# Fitting a minibinder to a plant SUI1 domain

A lysine, with its long flexible arm and charged tip, sits on a helix amid the phenylalanines and isoleucines of this site. It belongs to the target, a SUI1 domain-containing protein from land plants.

Target sequence: MSDLDLQVPAAFDPFAEANADNSGAGTKDYVHIRIQQRNGRKSLTTVQGLKKEFSYNKILKDLKKEFCCNGTVVQDPELGQVIQLQGDQRKNVSTFLVQAGIVKKEYIKIHGF

Starting 63-residue minibinder: GSEEEDRIVREFLREAVEPLKRGEPEEVRRLAYPYYLLNPSDSIARRLSRAVRIAKRLAAEEQ

The predicted pose of the binder on its target:
């Protein structure tokens, strides 16, 4: 059964019984940067998972200024506060967050495409 | 209020002491921004900016 060798380690967790309590789900706070395409609308970039103690309005203000784009902070029932930016700003946001010291590169997940 | 601001500045300075002593103003600025985001008031901005100016002065004295 050699066709299972590449991607199975990510789907197979040898610590599954130790993780039965969701112990891995709450220990890392990743920032997720996603692209959304809405029907009849331009792309949106969303940023989720920044520290809740941060002023999201200040972060948004600085992102809008730096990228010359529109944006808003929305309240999501499951994700909390989410920053939305007009256009595909995934690379720009990732670079900004790292250079500003807000998030380490290894804790950013870029999704889409 | 001012107690929260004092706490934020104190925690920042604890982290920033080494780049401050080395006269590394860009590193001090980079470390300050997340602390500013915790309470982005003009008072916090002025206090954090003072640390950056001190680092600049120390860097210039090294030159």
């Amino acid at each position: 059964m050699s066709d299972l060798d590449l991607q199975v380690p990510a789907a197979f967790d040898p610590f599954a019984e130790a993780n039965a309590d969701n112990s891995g789900a709450g220990t890392k706070d990743y920032v997720h940067i996603r692209i959304q395409q809405r029907n009849g609308r331009k792309s949106l970039t969303t940023v989720q998972g920044l520290k809740k103690e941060f002023s999201y309005n200040k972060i948004l203000k600085d992102l809008k200024k730096e990228f010359c784009c529109n944006g808003t902070v929305v309240q999501d029932p499951e994700l909390g506060q989410v920053i939305q930016l007009q256009g595909d700003q995934r690379k720009n946001v990732s670079t900004f967050l790292v250079q500003a010291g807000i998030v380490k590169k290894e804790y950013i997940k870029i999704h889409g495409f | 209020g001012s107690e929260e601001e004092d706490r934020i500045v104190r925690e920042f300075l604890r982290e920033a002491v080494e780049p401050l002593k080395r006269g590394e103003p860009e590193e001090v600025r980079r470390l300050a921004y997340p602390y500013y985001l915790l309470n982005p008031s003009d008072s916090i901005a002025r206090r954090l900016s003072r640390a950056v100016r001190i680092a600049k002065r120390l860097a210039a004295e090294e030159q």

All structures here are modeled, so every effect on binding is a prediction rather than a measurement.

## 1. What do R30S and Y33F do in the binder's second helix?

The mutant scores below the starting design. Neither can be placed reliably on the target, so contacts cannot explain the difference.

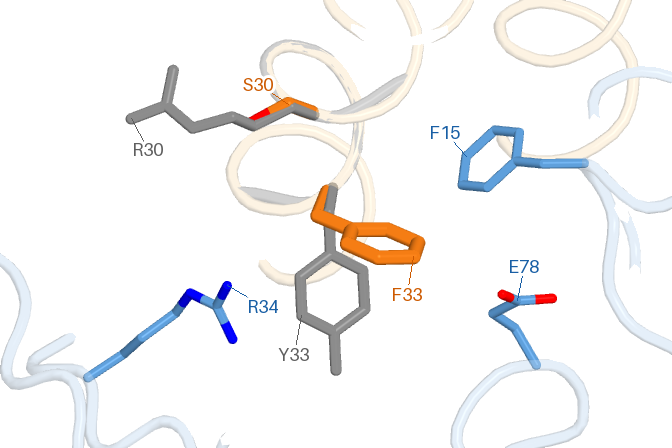
R30S and Y33F overlaid near target Phe15, Arg34 and Glu78, with old side chains gray, new ones orange and target residues blue. These views use one predicted model apiece and draw its polar contacts as dashes; only those that persist from model to model count as bonds in the text.

## 2. How does the loop edit P40D fare?

It scores above the start and is kept. The binder now has a defined placement, with Asp40 hydrogen-bonding to target Ser55. Proline's side chain cannot make that bond, and removing its ring may also free the loop.

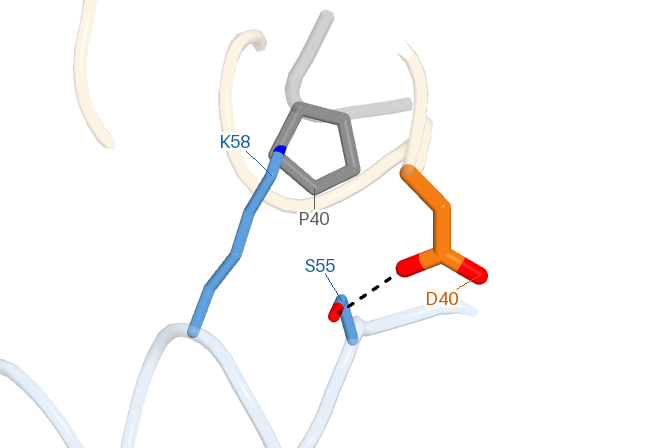
P40D beside target Ser55 and Lys58.

## 3. What happens with Y36F and L37V in the second helix?

The pair is predicted to be damaging, and the placement becomes uncertain. Previously, Tyr36 lay against target Lys58, while Leu37 nestled among target Phe54, Lys58, Ile59 and Ile102. Valine may be too short for that hollow, though either edit could be responsible.

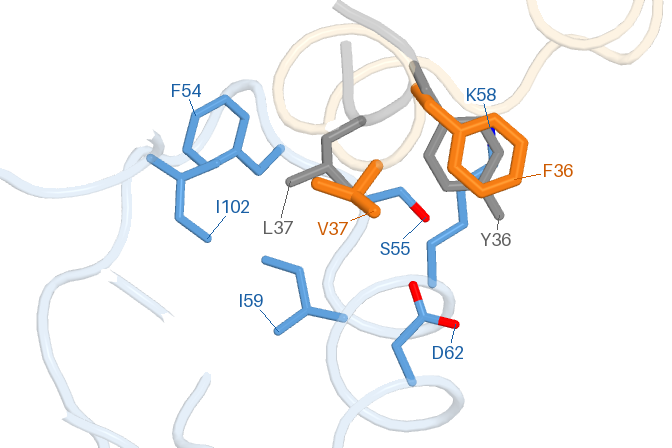
Y36F and L37V overlaid on the earlier pose, near target Phe54, Lys58, Ile59 and Ile102.

## 4. What about R30Y with Y36Q?

This mutant scores far below the best design so far and has no reliable placement. Arg30 only grazed target Gln99, Ala100 and Gly101. Losing Tyr36's ring against target Lys58 is a plausible cause, but the edits are not tested separately.

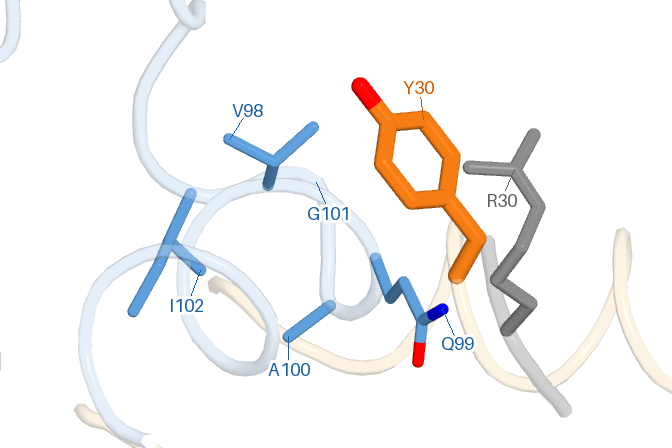
R30Y overlaid on the earlier pose, near target Gln99, Ala100 and Gly101.

## 5. Do E15A and P34R make a difference?

They are predicted to be advantageous, and both carry forward. Pro34 rested on target Ile102, whereas Arg34 hydrogen-bonds to the backbone of target Gly101. Binder Asn39 also gains a bond to target Lys58. Position 15, in the first helix, makes no lasting contact either way, though both edits may steady their helices.

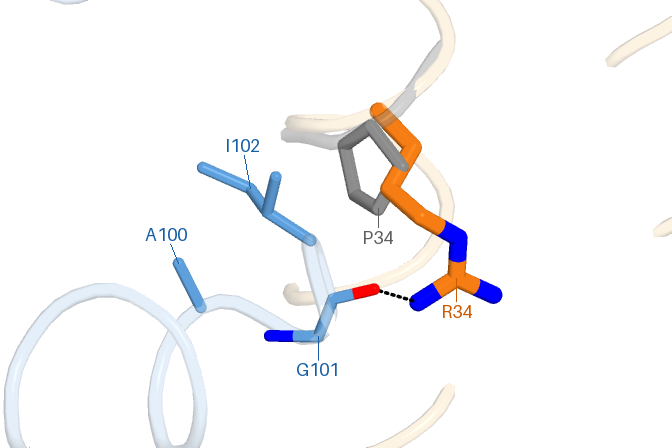
P34R beside target Ala100, Gly101 and Ile102.

## 6. What follows from Y33F and N39I?

The mutant scores far below the best design so far, and its placement is unresolved. Tyr33's ring had covered target Phe96, Ala100 and Ile102 while its hydroxyl bonded to target Asp62. Phenylalanine lacks that hydroxyl, and isoleucine lacks the amide that linked loop residue Asn39 to target Lys58. Either loss could matter.

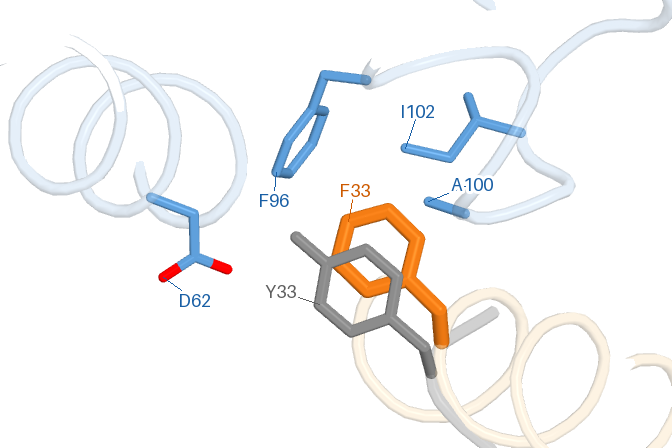
Y33F overlaid on the earlier pose, near target Asp62, Phe96, Ala100 and Ile102.

## 7. How do R30K and Y36M compare?

They are predicted to be very damaging. Lys30 touches target Ala100 as arginine did, but Met36 loses tyrosine's hold on target Lys58. The binder shifts, and its Asn39 and Ser41 lose their bonds to that lysine, suggesting that Tyr36 helps position the loop.

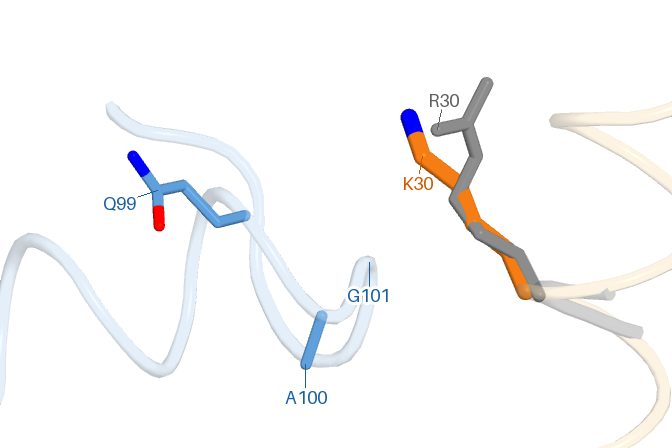
R30K overlaid near target Gln99, Ala100 and Gly101.

## 8. What does L38R do alone?

It scores below the best design so far. Leu38, ending the second helix, lay against target Glu53 and Phe54. Arginine forms a salt bridge with Glu53, but the binder moves and its Arg34 loses the bond to target Gly101. The charge pair apparently cannot replace leucine's nonpolar fit.

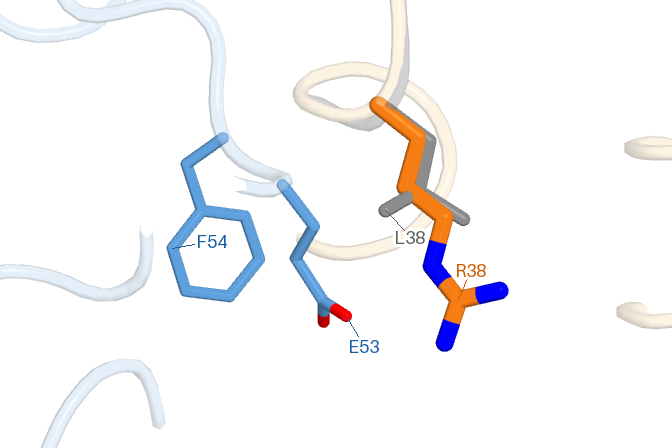
L38R beside target Glu53 and Phe54.

## 9. Where do Y36F and D40K lead?

The mutant scores far below the best design so far. Phe36 retains tyrosine's contacts with target Lys58, but position 40 loses its bond to target Ser55, and binder Asn39 loses its side-chain bond to Lys58. Repulsion between the two lysines may contribute, although Y36F cannot be excluded.

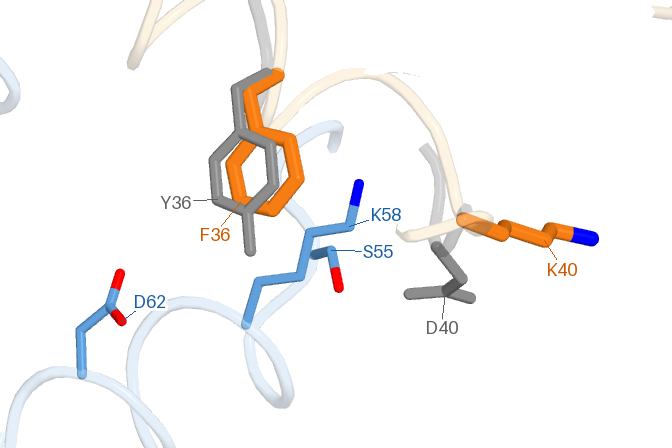
Y36F and D40K near target Ser55, Lys58 and Asp62.

## 10. What comes of E11A with D40E?

The pair scores above the best design so far and is adopted. Glu40 preserves the bond to target Ser55, and Ala11, in the first helix, meets target Phe12 where glutamate had no stable contact. Binder Arg34 and Tyr35 also reach target Phe15, and Leu38 reaches target Pro14. Removing a charge may let this nonpolar stretch approach, but neither edit is isolated.

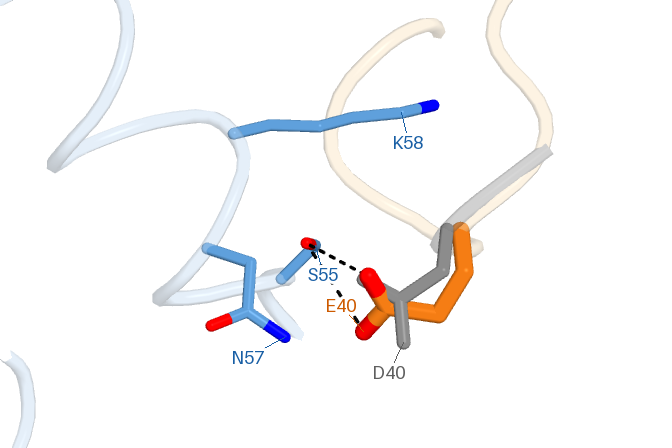
D40E overlaid near target Ser55, Asn57 and Lys58.

## 11. And E40G with A45R?

Together they are predicted to be strongly damaging. Glycine gives up the bond to target Ser55 and may loosen the loop, where Asn39 loses its side-chain bond to target Lys58. In the third helix, Arg45 merely brushes target Asp62, adding little over the uninvolved alanine.

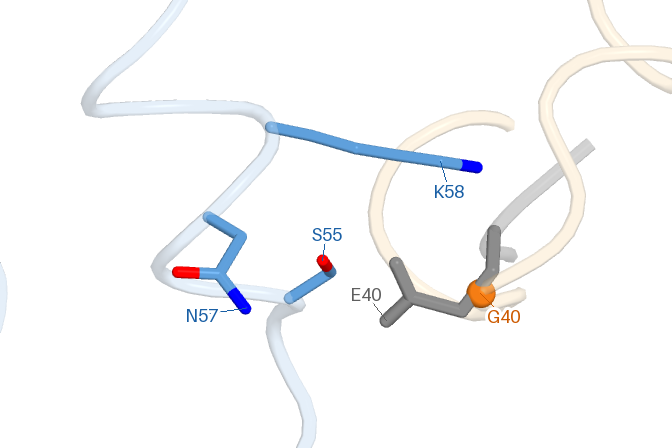
E40G beside target Ser55, Asn57 and Lys58.

## 12. How does the design respond to N39E and S49A?

The mutant scores below the best design so far. Glu39 keeps the backbone hydrogen bond to target Lys58 but loses asparagine's side-chain bond, so geometry may count for more than opposite charge here. Position 49, in the third helix, has no steady contact before or after.

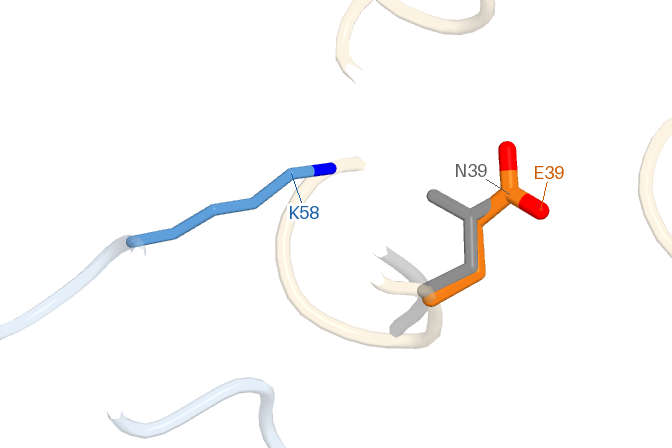
N39E beside target Lys58.

## 13. What is the effect of L13I and D42E?

The combination is predicted to be advantageous and is retained. Glu42, in the third helix, maintains aspartate's salt bridge with target Lys61, and binder Tyr36 gains a hydrogen bond to that lysine. In the first helix, Ile13 drops leucine's contact with target Leu4. The longer acid may position Lys61 better, though the credit cannot be divided.

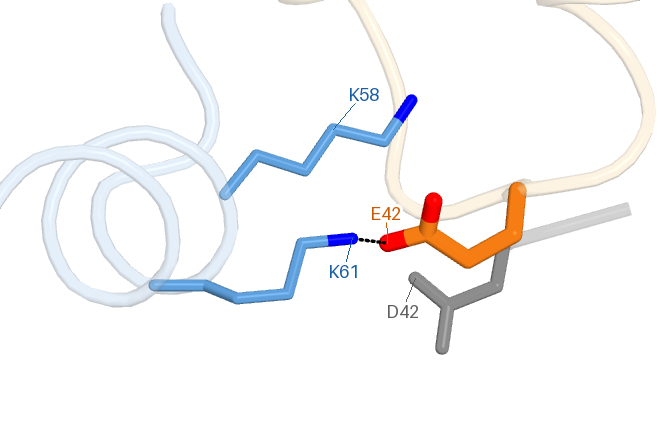
D42E beside target Lys58 and Lys61.

## 14. What if R7S accompanies Y36D?

The result scores far below the best design so far. Asp36 forms a salt bridge with target Lys58, but tyrosine's bond to target Lys61 disappears, as does binder Asn39's side-chain bond to Lys58. In the first helix, Ser7 scarcely reaches target Phe12, which arginine lay against. Both replacements may be too short.

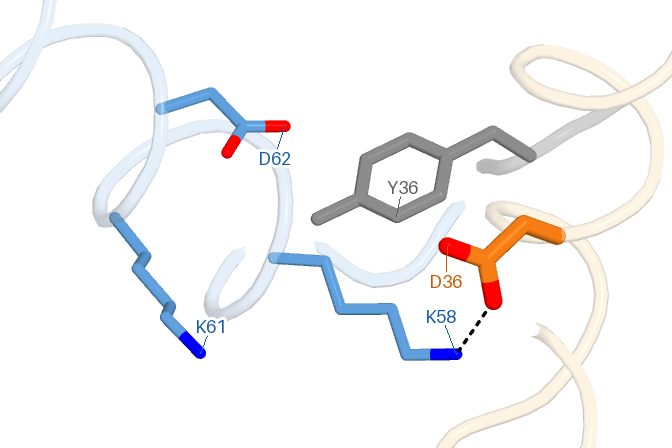
Y36D near target Lys58, Lys61 and Asp62.

## 15. How does L38K fare by itself?

It is predicted to be very damaging. Lysine pairs with target Glu53 and still touches Phe54, but loses leucine's contacts with target Pro14 and Phe15. The binder shifts, parting from target Phe12. As with arginine, a charge seems a poor exchange for nonpolar packing.

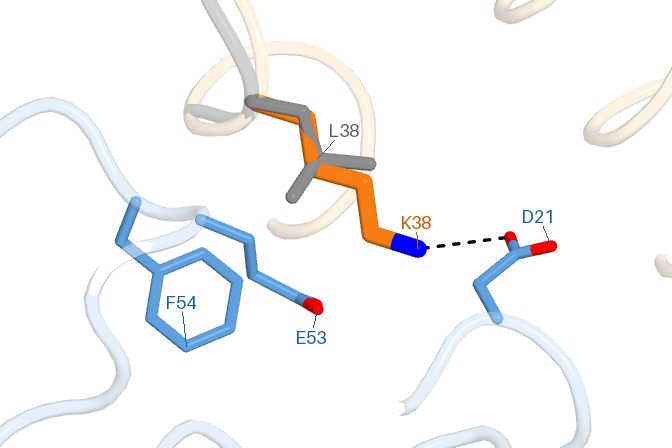
L38K overlaid near target Asp21, Glu53 and Phe54.

## 16. What do R14F and Y36A bring?

This mutant scores far below the best design so far and cannot be placed with confidence. Arg14, in the first helix, had no lasting target contact. That points tentatively to Ala36, which lacks the ring and hydroxyl that engaged target Lys58 and Lys61.

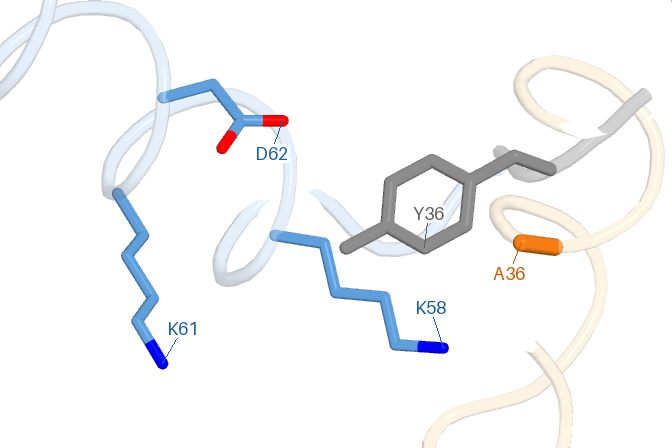
Y36A near target Lys58, Lys61 and Asp62.

## 17. What happens with R7Y and S41W?

They are predicted to be strongly damaging. Tyr7 only skims target Phe12, where arginine packed, while loop residue Trp41 keeps serine's backbone bond to target Lys58. Binder Tyr36 and Leu38 lose contact with target Lys61 and Pro14, respectively. Either new ring might disturb the fit.

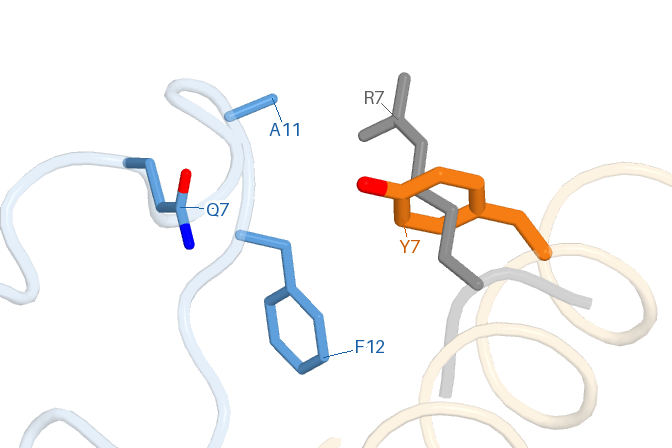
R7Y near target Gln7, Ala11 and Phe12.

## Which design scores highest?

Mutant 13 does. It scores far above the start, has a confidently predicted interface, and carries E11A, L13I, E15A, P34R, P40E and D42E.

Its sequence: GSEEEDRIVRAFIRAAVEPLKRGEPEEVRRLAYRYYLLNESESIARRLSRAVRIAKRLAAEEQ

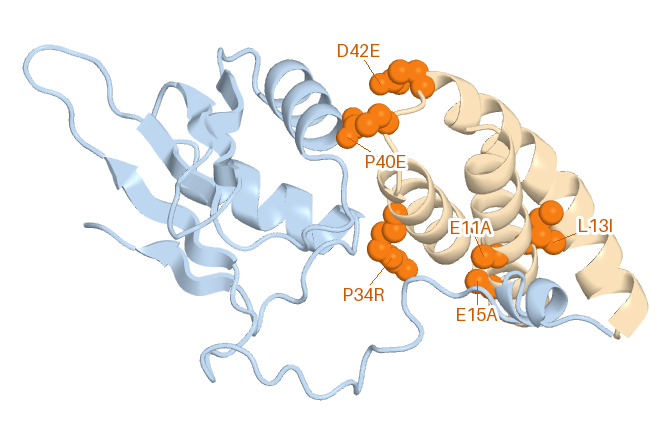
The final complex, with the target pale blue, the binder pale orange and side chains that differ from the start as orange spheres.

## What does this target want from a binder?

The predictions favor a second helix with aromatic and nonpolar side chains. Tyr33 covers target Phe96, Ala100 and Ile102 while bonding to Asp62, and Tyr36 engages target Lys58 and Lys61. Leu37 and Leu38 both meet target Phe54. The target's Phe12, Pro14 and Phe15 lie against binder Arg7, Ala11, Tyr35 and Leu38.

Beyond that helix, the models favor polar partners: Asn39 and the loop backbone for target Lys58, an acid at 40 for target Ser55, and an acid at 42 for target Lys61.

They disfavor proline at 40 and a positive charge at 38, even one that makes a salt bridge. Every mutant replacing Tyr33, Tyr36, Leu37 or Asn39 also scores lower, although each carries a second edit that may share the blame.